The target is a DUF1285 domain-containing protein from Thermosulfidibacter takaii, and the chain shown may be just one domain of it. The site is a stretch of helix together with neighboring strands and a loop, offering both hydrophobic and acidic side chains.

Target sequence: MAEGYIWQLYNVVNTCLNIPAMKDYRDPKIRVTADGRWFSEYGEVTHQGVKRYFQQILDKQDEDYFLSNGKQKVKIDVNGYVFWVEAIRERPWKGKLWIWLVINDDTEEPLDPETLRILPDNSFECKIKGGKFPAKFTLSSYWQLVEHIEEKEGKFYLKIGDHPYPLEGSHD

The binder is a nanobody, whose three variable loops are CDR1, CDR2 and CDR3.

Starting sequence: QVQLVESGGGLVQPGRSLRLSCAASGYIGPFLREAWYRQAPGKQRELVASIIGGRRIKYADSVKGRFTISRDNGKNTVYLQMNSLKPEDTAVYYCNVGKPKYWGQGTQVTVSS

In silico complex, binder last:
Amino acid sequence: MAEGYIWQLYNVVNTCLNIPAMKDYRDPKIRVTADGRWFSEYGEVTHQGVKRYFQQILDKQDEDYFLSNGKQKVKIDVNGYVFWVEAIRERPWKGKLWIWLVINDDTEEPLDPETLRILPDNSFECKIKGGKFPAKFTLSSYWQLVEHIEEKEGKFYLKIGDHPYPLEGSHD
Amino acid sequence: QVQLVESGGGLVQPGRSLRLSCAASGYIGPFLREAWYRQAPGKQRELVASIIGGRRIKYADSVKGRFTISRDNGKNTVYLQMNSLKPEDTAVYYCNVGKPKYWGQGTQVTVSS
């Protein structure tokens, strides 16, 4: 099972983030693939608790991603998305019916419809955590989301309650 | 160039069935929306059926229960199964997709005794 693997990953991350640079540890070579799987030099990271920890200490500067504890940063290789919308839920926000995002870090937050975009392959992304990170919709959450999409005169809208929000397509 | 080609139209007797096909060429990815429209002589073009995201289906009231829209994801083809055809179903039927937006050339369906 993964207990020794989990301890190994915690040890490597703690060494890179919590121990002074004088310790001769190698870069753990953390990477995230296009389909959202995590890898280290020790293989695929499958433990959800470890992945949530990495997401909690994640920092993004321009297009670069880092694991950061405030004292040190370790750059990681992200080929796609760290955050994924796994489901949506309809529930109140600020007295109105709203769409809430269920994110793969076990958090939920209201959708900001101004950040929702249709990608060139007709998948969807939005911004989360105050606009800090992009998040991609899984196939399952995509199917839920399209139940709220309407078309009028060749333009597409996301309907939240009674209000239509224009959908930004792939432009330029 | 993306090109939509409709097929399957023709002349049929009332109560019979037809299956229309719309094949997309020159486009590899899925469309956000696929639809069938029809236009009878002297009338405005009207929506018959649509699929959004490959899953959310809508029908015009006049065809509910008789027509079925479907998609073959493997062949990038959209179908319209038209059962229990009536003379008032006589029209040119057009395939329409969006995003990106394209129209087919149309196929004639005539329902007459």

Numbering runs sequentially along each chain, not by an antibody scheme. Every residue named below with a number above 113 is the target's, and the rest are the binder's. All structures and binding outcomes here are predictions, with no measurement behind them. Each trial is compared with the parent, the best design up to that point.

Trial 1 is K101G, in CDR3, where the lysine has no lasting contact with the target. By the model's reckoning, the variant is a far weaker binder than the parent, and it cannot be placed reliably on the target. The contacts do not explain this, though glycine may loosen the loop.

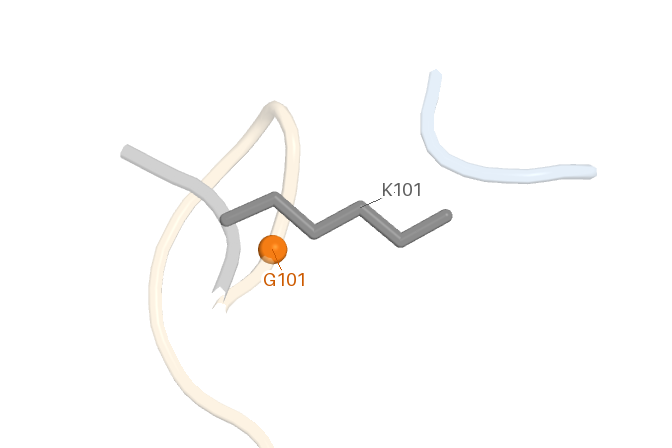
K101G overlaid on the parent's pose, with the old side chain gray, the new one orange, and no target residue (blue in these close-ups) near enough to draw. These views use one predicted model apiece and draw its polar contacts as dashes; the text counts only contacts that most of the models share.

Trial 2 is R56H, in CDR2. The arginine lies against E147 and hydrogen bonds to the backbone of E147 and I149. The swap is thought to leave the nanobody much less able to bind. No dependable pose emerges, probably because histidine is too short to offer the same hydrogen bonds.

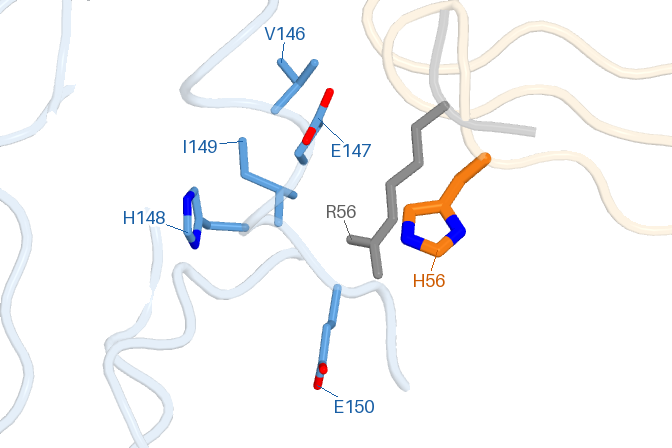
R56H beside target residues V146 through E150.

Trial 3 is P30A, in CDR1, where the proline's backbone hydrogen bonds to N122. Predicted affinity improves, and this variant becomes the parent. A30 rests against N122, and L32 gains contact with I118. Removing the proline ring may let CDR1 settle more comfortably.

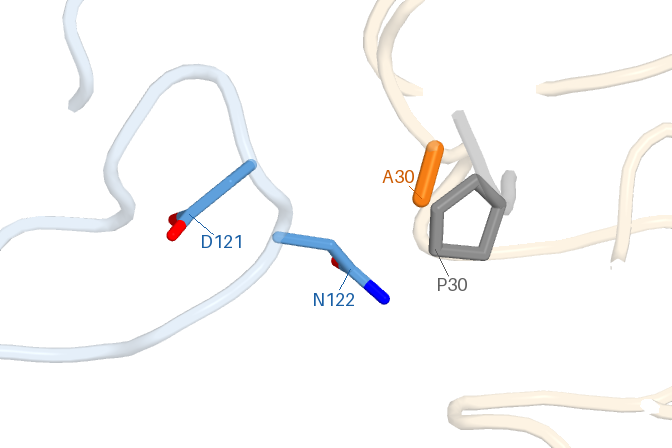
P30A beside target residues D121 and N122.

Trial 4 is G29F, at a CDR1 glycine that only grazes P120. The model rates the variant far below the parent as a binder and finds no convincing placement for it. The loop may lack room for a ring or need glycine's backbone freedom.

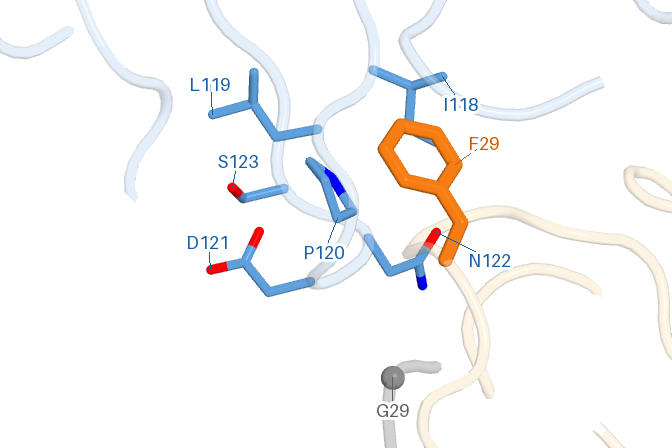
G29F overlaid on the parent's pose, near target residues I118 through S123.

Trial 5 is R33W+R55I+K99F. In the parent, R33 of CDR1 forms a salt bridge with E151 and touches F156, and R55 of CDR2 leans on W143. K99 of CDR3 lies along I118, F156 and L167 and pairs with D172. The combination is expected to leave the nanobody much less able to bind, and its pose is unresolved. Losing positive charges near an acidic surface is a plausible cause, but no single swap can be blamed.

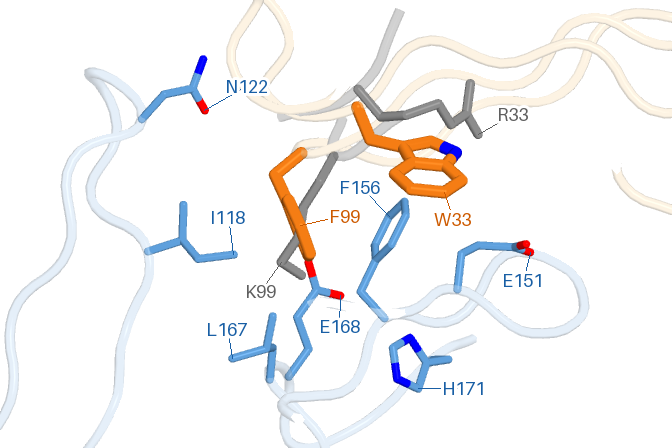
K99F and R33W with target residues including I118, E151, F156 and L167.

Trial 6 is R33T+R56I+K99H. R33 and K99 start with the contacts just described, while R56 adds a salt bridge with E150 to its backbone hydrogen bonds. Predicted affinity falls sharply, and no trustworthy pose is found. All three replacements are shorter and largely uncharged, so they are unlikely to preserve the salt bridges.

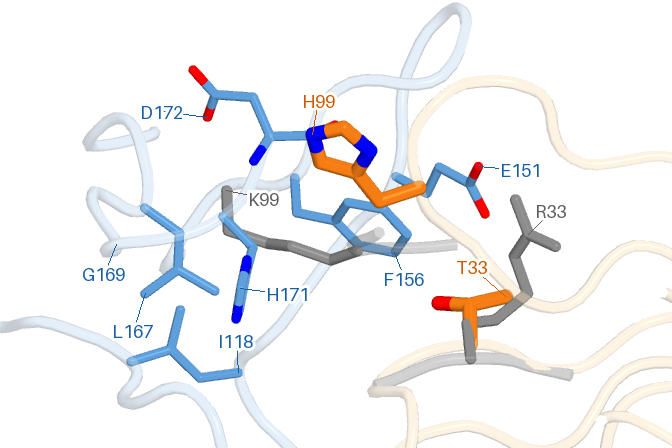
K99H and R33T overlaid on the parent's pose, near target residues including I118, E151, F156 and D172.

Trial 7 is R55M+R56W+G98W. R55 touches W143, R56 holds the backbone of E147 and I149, and G98 in CDR3 just brushes F156. By the model's reckoning, this is a far weaker binder, with no settled position on the target. The added bulk could contribute, and this is also another replacement of R56 that accompanies a large predicted loss.

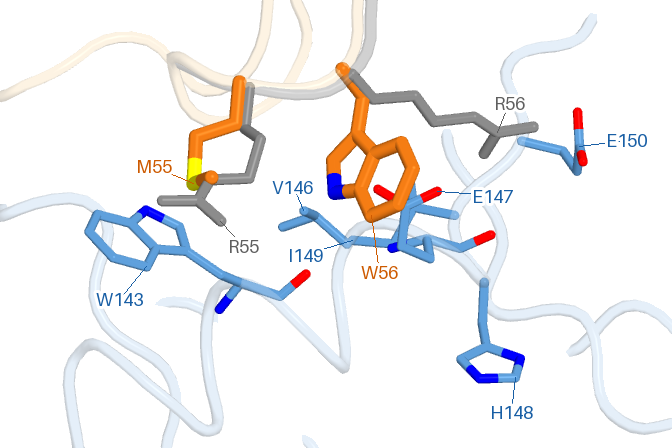
R56W and R55M overlaid on the parent's pose, near target residues W143 and V146 through E150.

Trial 8 is L32G+K99F+P100G. L32 in CDR1 contacts I118, I149 and F156. K99 shares I118 and F156 and also reaches L167 and D172, while P100 skims H171 and D172. The swaps are thought to leave the nanobody better able to bind, and all three are carried forward.

The pose shifts. F99 nestles among I118, F124, V146, I149 and F156, the backbone of G32 hydrogen bonds to Y142, and G100 makes only glancing contact. A30 now meets Y142 and W143, and R55 trades W143 for a salt bridge with E147. It appears that the phenylalanine takes over the hydrophobic patch that the leucine vacates. K99F was also part of the large predicted loss in trial 5, so its company matters, and the credit here belongs to the set.

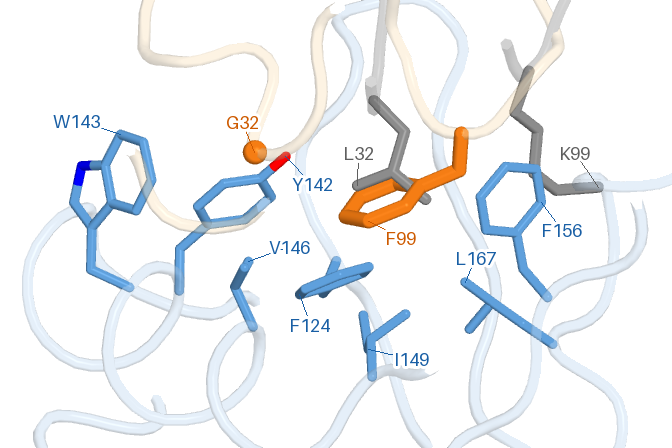
K99F and L32G with target residues including F124, Y142, V146, I149 and F156.

Trial 9 applies G29F to this parent, in which G29 has no persistent target contact. Predicted affinity is greatly reduced. The binder shifts and F29 hardly reaches N122. Y27 and I28 pick up contacts around D121 and N122, but A30 loses its hold on N122, Y142 and W143. In both backgrounds, the ring seems to disturb how CDR1 sits.

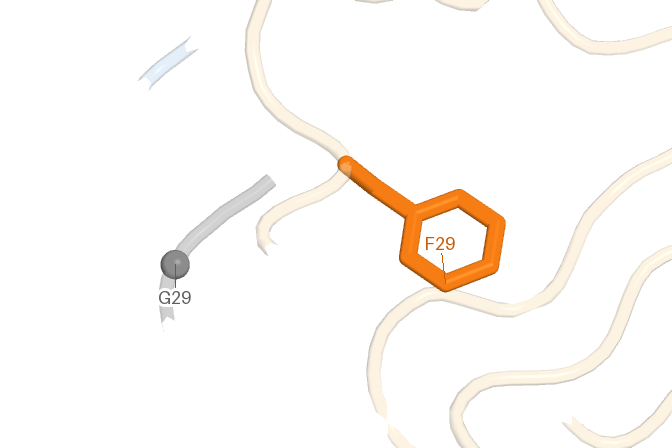
G29F with the old binder overlaid on the new pose and no target residue near enough to draw.

Trial 10 applies K101G to the same parent, where the lysine lightly brushes I118, L119, P120, G169 and D172. The model rates the variant a stronger binder, and it becomes the parent. G101 makes no lasting contact, but the backbone of F99 gains a hydrogen bond to N122. Glycine may help the remodelled CDR3 fit more closely. Compare trial 1: one swap can have opposite predicted effects in different backgrounds.

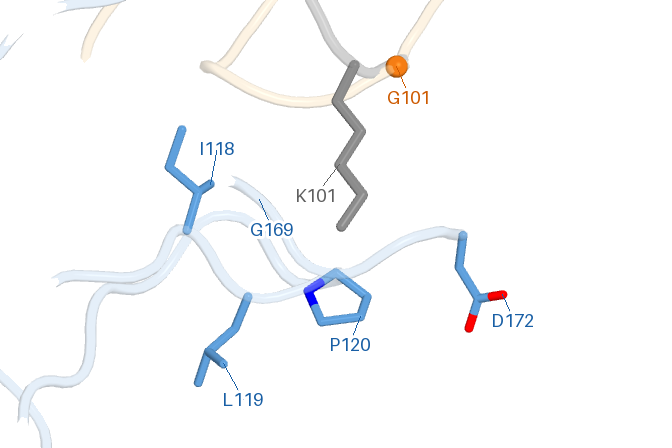
K101G with target residues I118, L119, P120, G169 and D172.

Trial 11 is R55Y, at the arginine paired with E147. The swap is thought to leave the nanobody about as able to bind, and the parent is kept. Y55 lies against E147 and hydrogen bonds to it, which apparently compensates for the salt bridge.

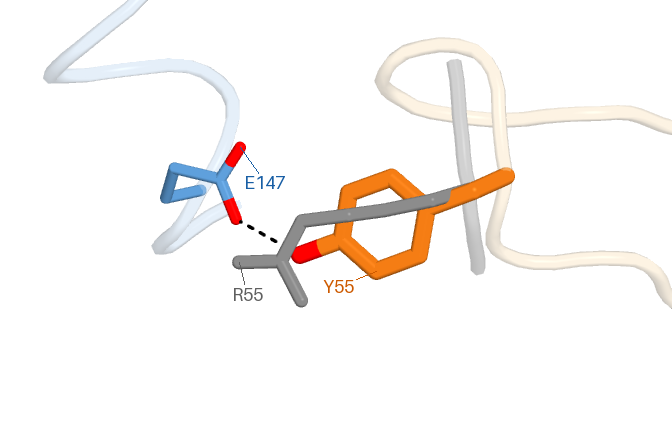
R55Y beside target residue E147.

Trial 12 is Y102I, at a CDR3 tyrosine that hydrogen bonds to the backbone of P120. Predicted affinity is essentially unchanged, so the parent stays. I102 loses that bond and only skims N122, suggesting that the bond contributes little.

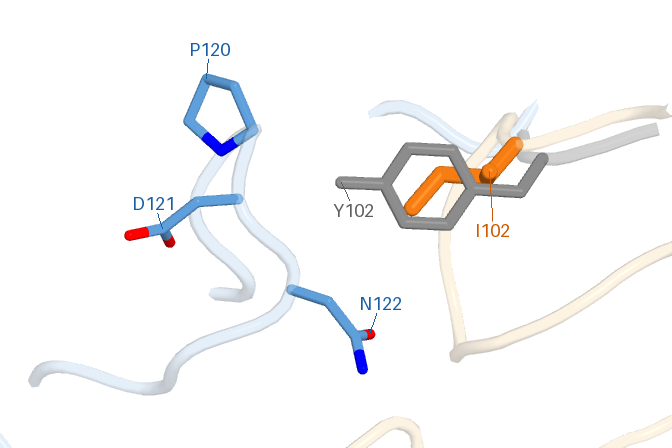
Y102I with target residues P120, D121 and N122.

Trial 13 is R33Q+G100E+Y102S. R33 pairs with E151 and touches F156, G100 grazes N122, and Y102 bonds to P120. By the model's reckoning, the variant is a far weaker binder. It adopts a different pose in which none of the new residues keeps a target contact. Since Y102 can be replaced, suspicion falls more on the lost salt bridge or the added negative charge, though neither is tested alone.

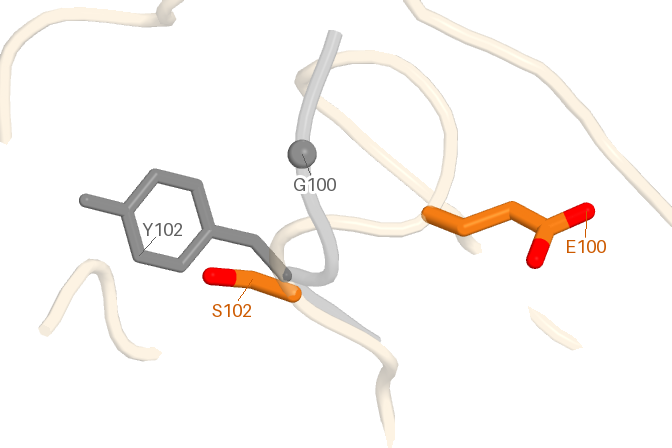
Y102S and G100E with the old binder overlaid on the new pose and no target residue near enough to draw.

Trial 14 is F99Y, adding a hydroxyl to the ring that sits among I118, F124, V146, I149 and F156. The swap is expected to leave the nanobody less able to bind. Y99 keeps most of these neighbors and hydrogen bonds to Y142, but loses V146 and the backbone bond to N122. The hydroxyl probably nudges the ring out of its best fit, at a cost the new bond does not repay.

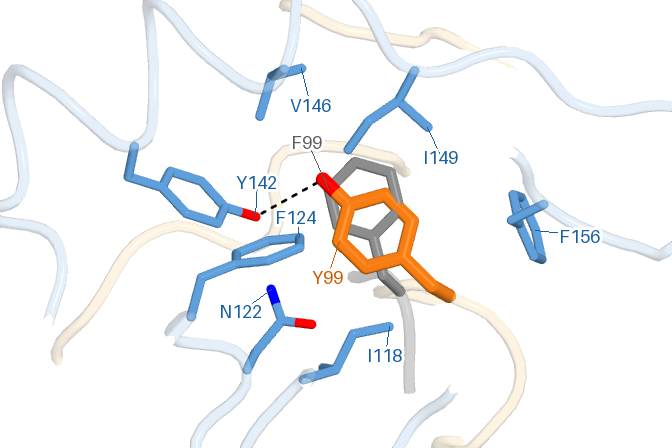
F99Y with target residues including I118, N122, F124, Y142, V146 and F156.

Trial 15 is I52L+G53A+F99A. In CDR2, I52 lightly touches V146, I149 and E151, and G53 skims W143, V146 and E147, while F99 fills the hydrophobic patch. Predicted affinity drops steeply. The binder takes another pose, with A53 against V146 and both L52 and A99 out of regular contact. Loss of the ring is the likeliest cause, although the CDR2 swaps may share in it.

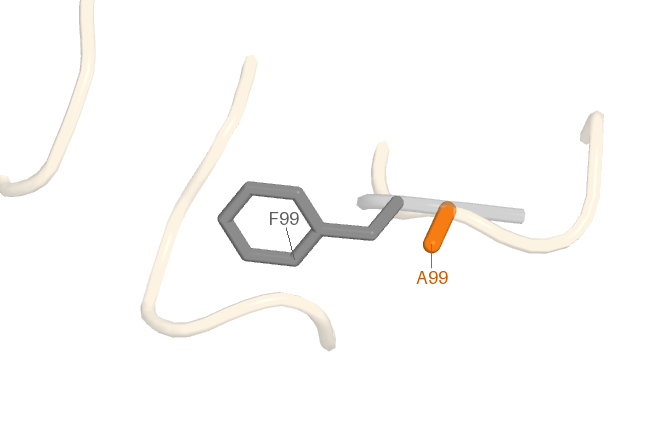
F99A with the old binder overlaid on the new pose and no target residue near enough to draw.

Trial 16 is Y27D+G53Y+Y102H. Y27 in CDR1 brushes D121 and N122, G53 skims the helix, and Y102 bonds to P120. The model rates this a far weaker binder. Yet H102 keeps the bond to P120, and Y53 lies against W143, V146 and E147, hydrogen bonding to E147, while D27 makes no stable contact. These contacts do not account for the loss, though crowding at the helix or repulsion between D27 and D121 might.

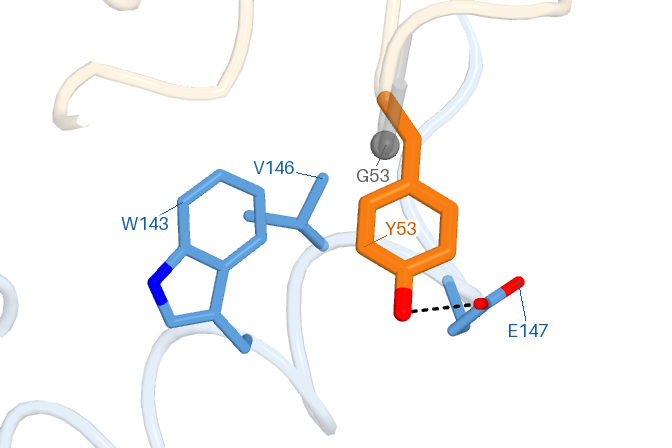
G53Y with target residues W143, V146 and E147.

Trial 17 is A30I+G32L+F99K. A30 touches Y142 and W143 and bonds through its backbone to N122, G32 lies close to the helix, and F99 occupies the hydrophobic patch. The swaps are thought to leave the nanobody much less able to bind, and no reliable pose results. Two of them restore starting residues, which may no longer suit the altered loops, but their effect cannot be separated from that of A30I.

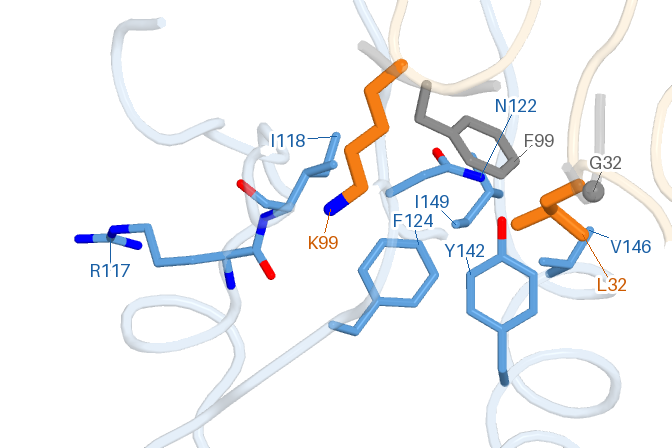
F99K and G32L overlaid on the parent's pose, near target residues including I118, F124, Y142, V146 and I149.

Trial 18 is G32I, at the glycine that grazes Y142, W143 and V146. Predicted affinity is greatly reduced. I32 presses against those same residues, but A30 loses Y142, and both A30 and F31 lose their backbone bonds to N122. A large side chain fitted here in the starting pose, but now it seems to prop CDR1 away from the target.

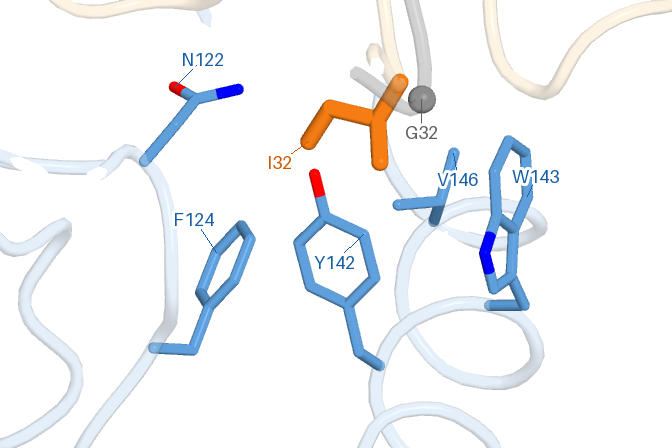
G32I with target residues N122, F124, Y142, W143 and V146.

The best design overall is the one from trial 10, carrying P30A+L32G+K99F+P100G+K101G. It is predicted to bind far better than the starting nanobody, with moderate confidence in the modelled interface.

Final sequence: QVQLVESGGGLVQPGRSLRLSCAASGYIGAFGREAWYRQAPGKQRELVASIIGGRRIKYADSVKGRFTISRDNGKNTVYLQMNSLKPEDTAVYYCNVGFGGYWGQGTQVTVSS

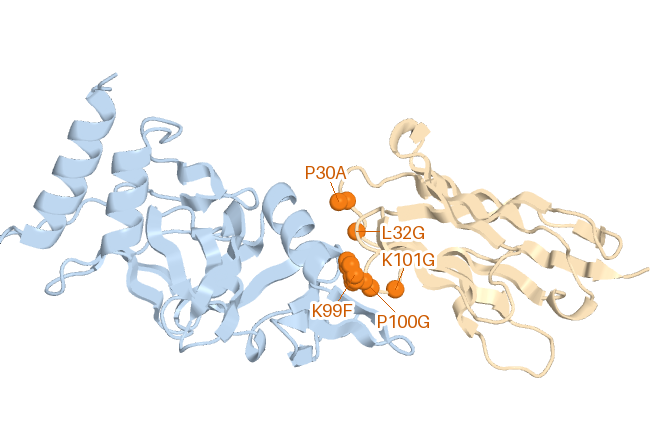
The final complex, with the target pale blue, the binder pale orange, and side chains that differ from the start as orange spheres.

For this target, the predictions favor a hydrophobic ring at binder position 99, set among I118, F124, V146, I149 and F156, with phenylalanine preferred to tyrosine. Around it they favor small residues: alanine at 30 and glycine at 29, 32, 100 and 101. These appear to let the backbone of A30, F31 and F99 reach N122, and that of F31 reach Y142.

Along the acidic edge, the predictions favor keeping R33 for its salt bridge with E151, and R56, which in the final pose hydrogen bonds to the backbone of V146 and I149. Only R56 is tested alone. Y37 in the framework and K58 in CDR2 also hydrogen bond to E151, but are untested. There is more latitude at 55, where arginine or tyrosine can engage E147, and at 102, which accepts isoleucine.

In this pose, the predictions argue against bulk at 29 or 32, against removing the ring at 99, and against stripping away the arginines at 33 and 56. New side-chain contacts tend to be a poor trade when they cost the backbone hydrogen bonds to N122.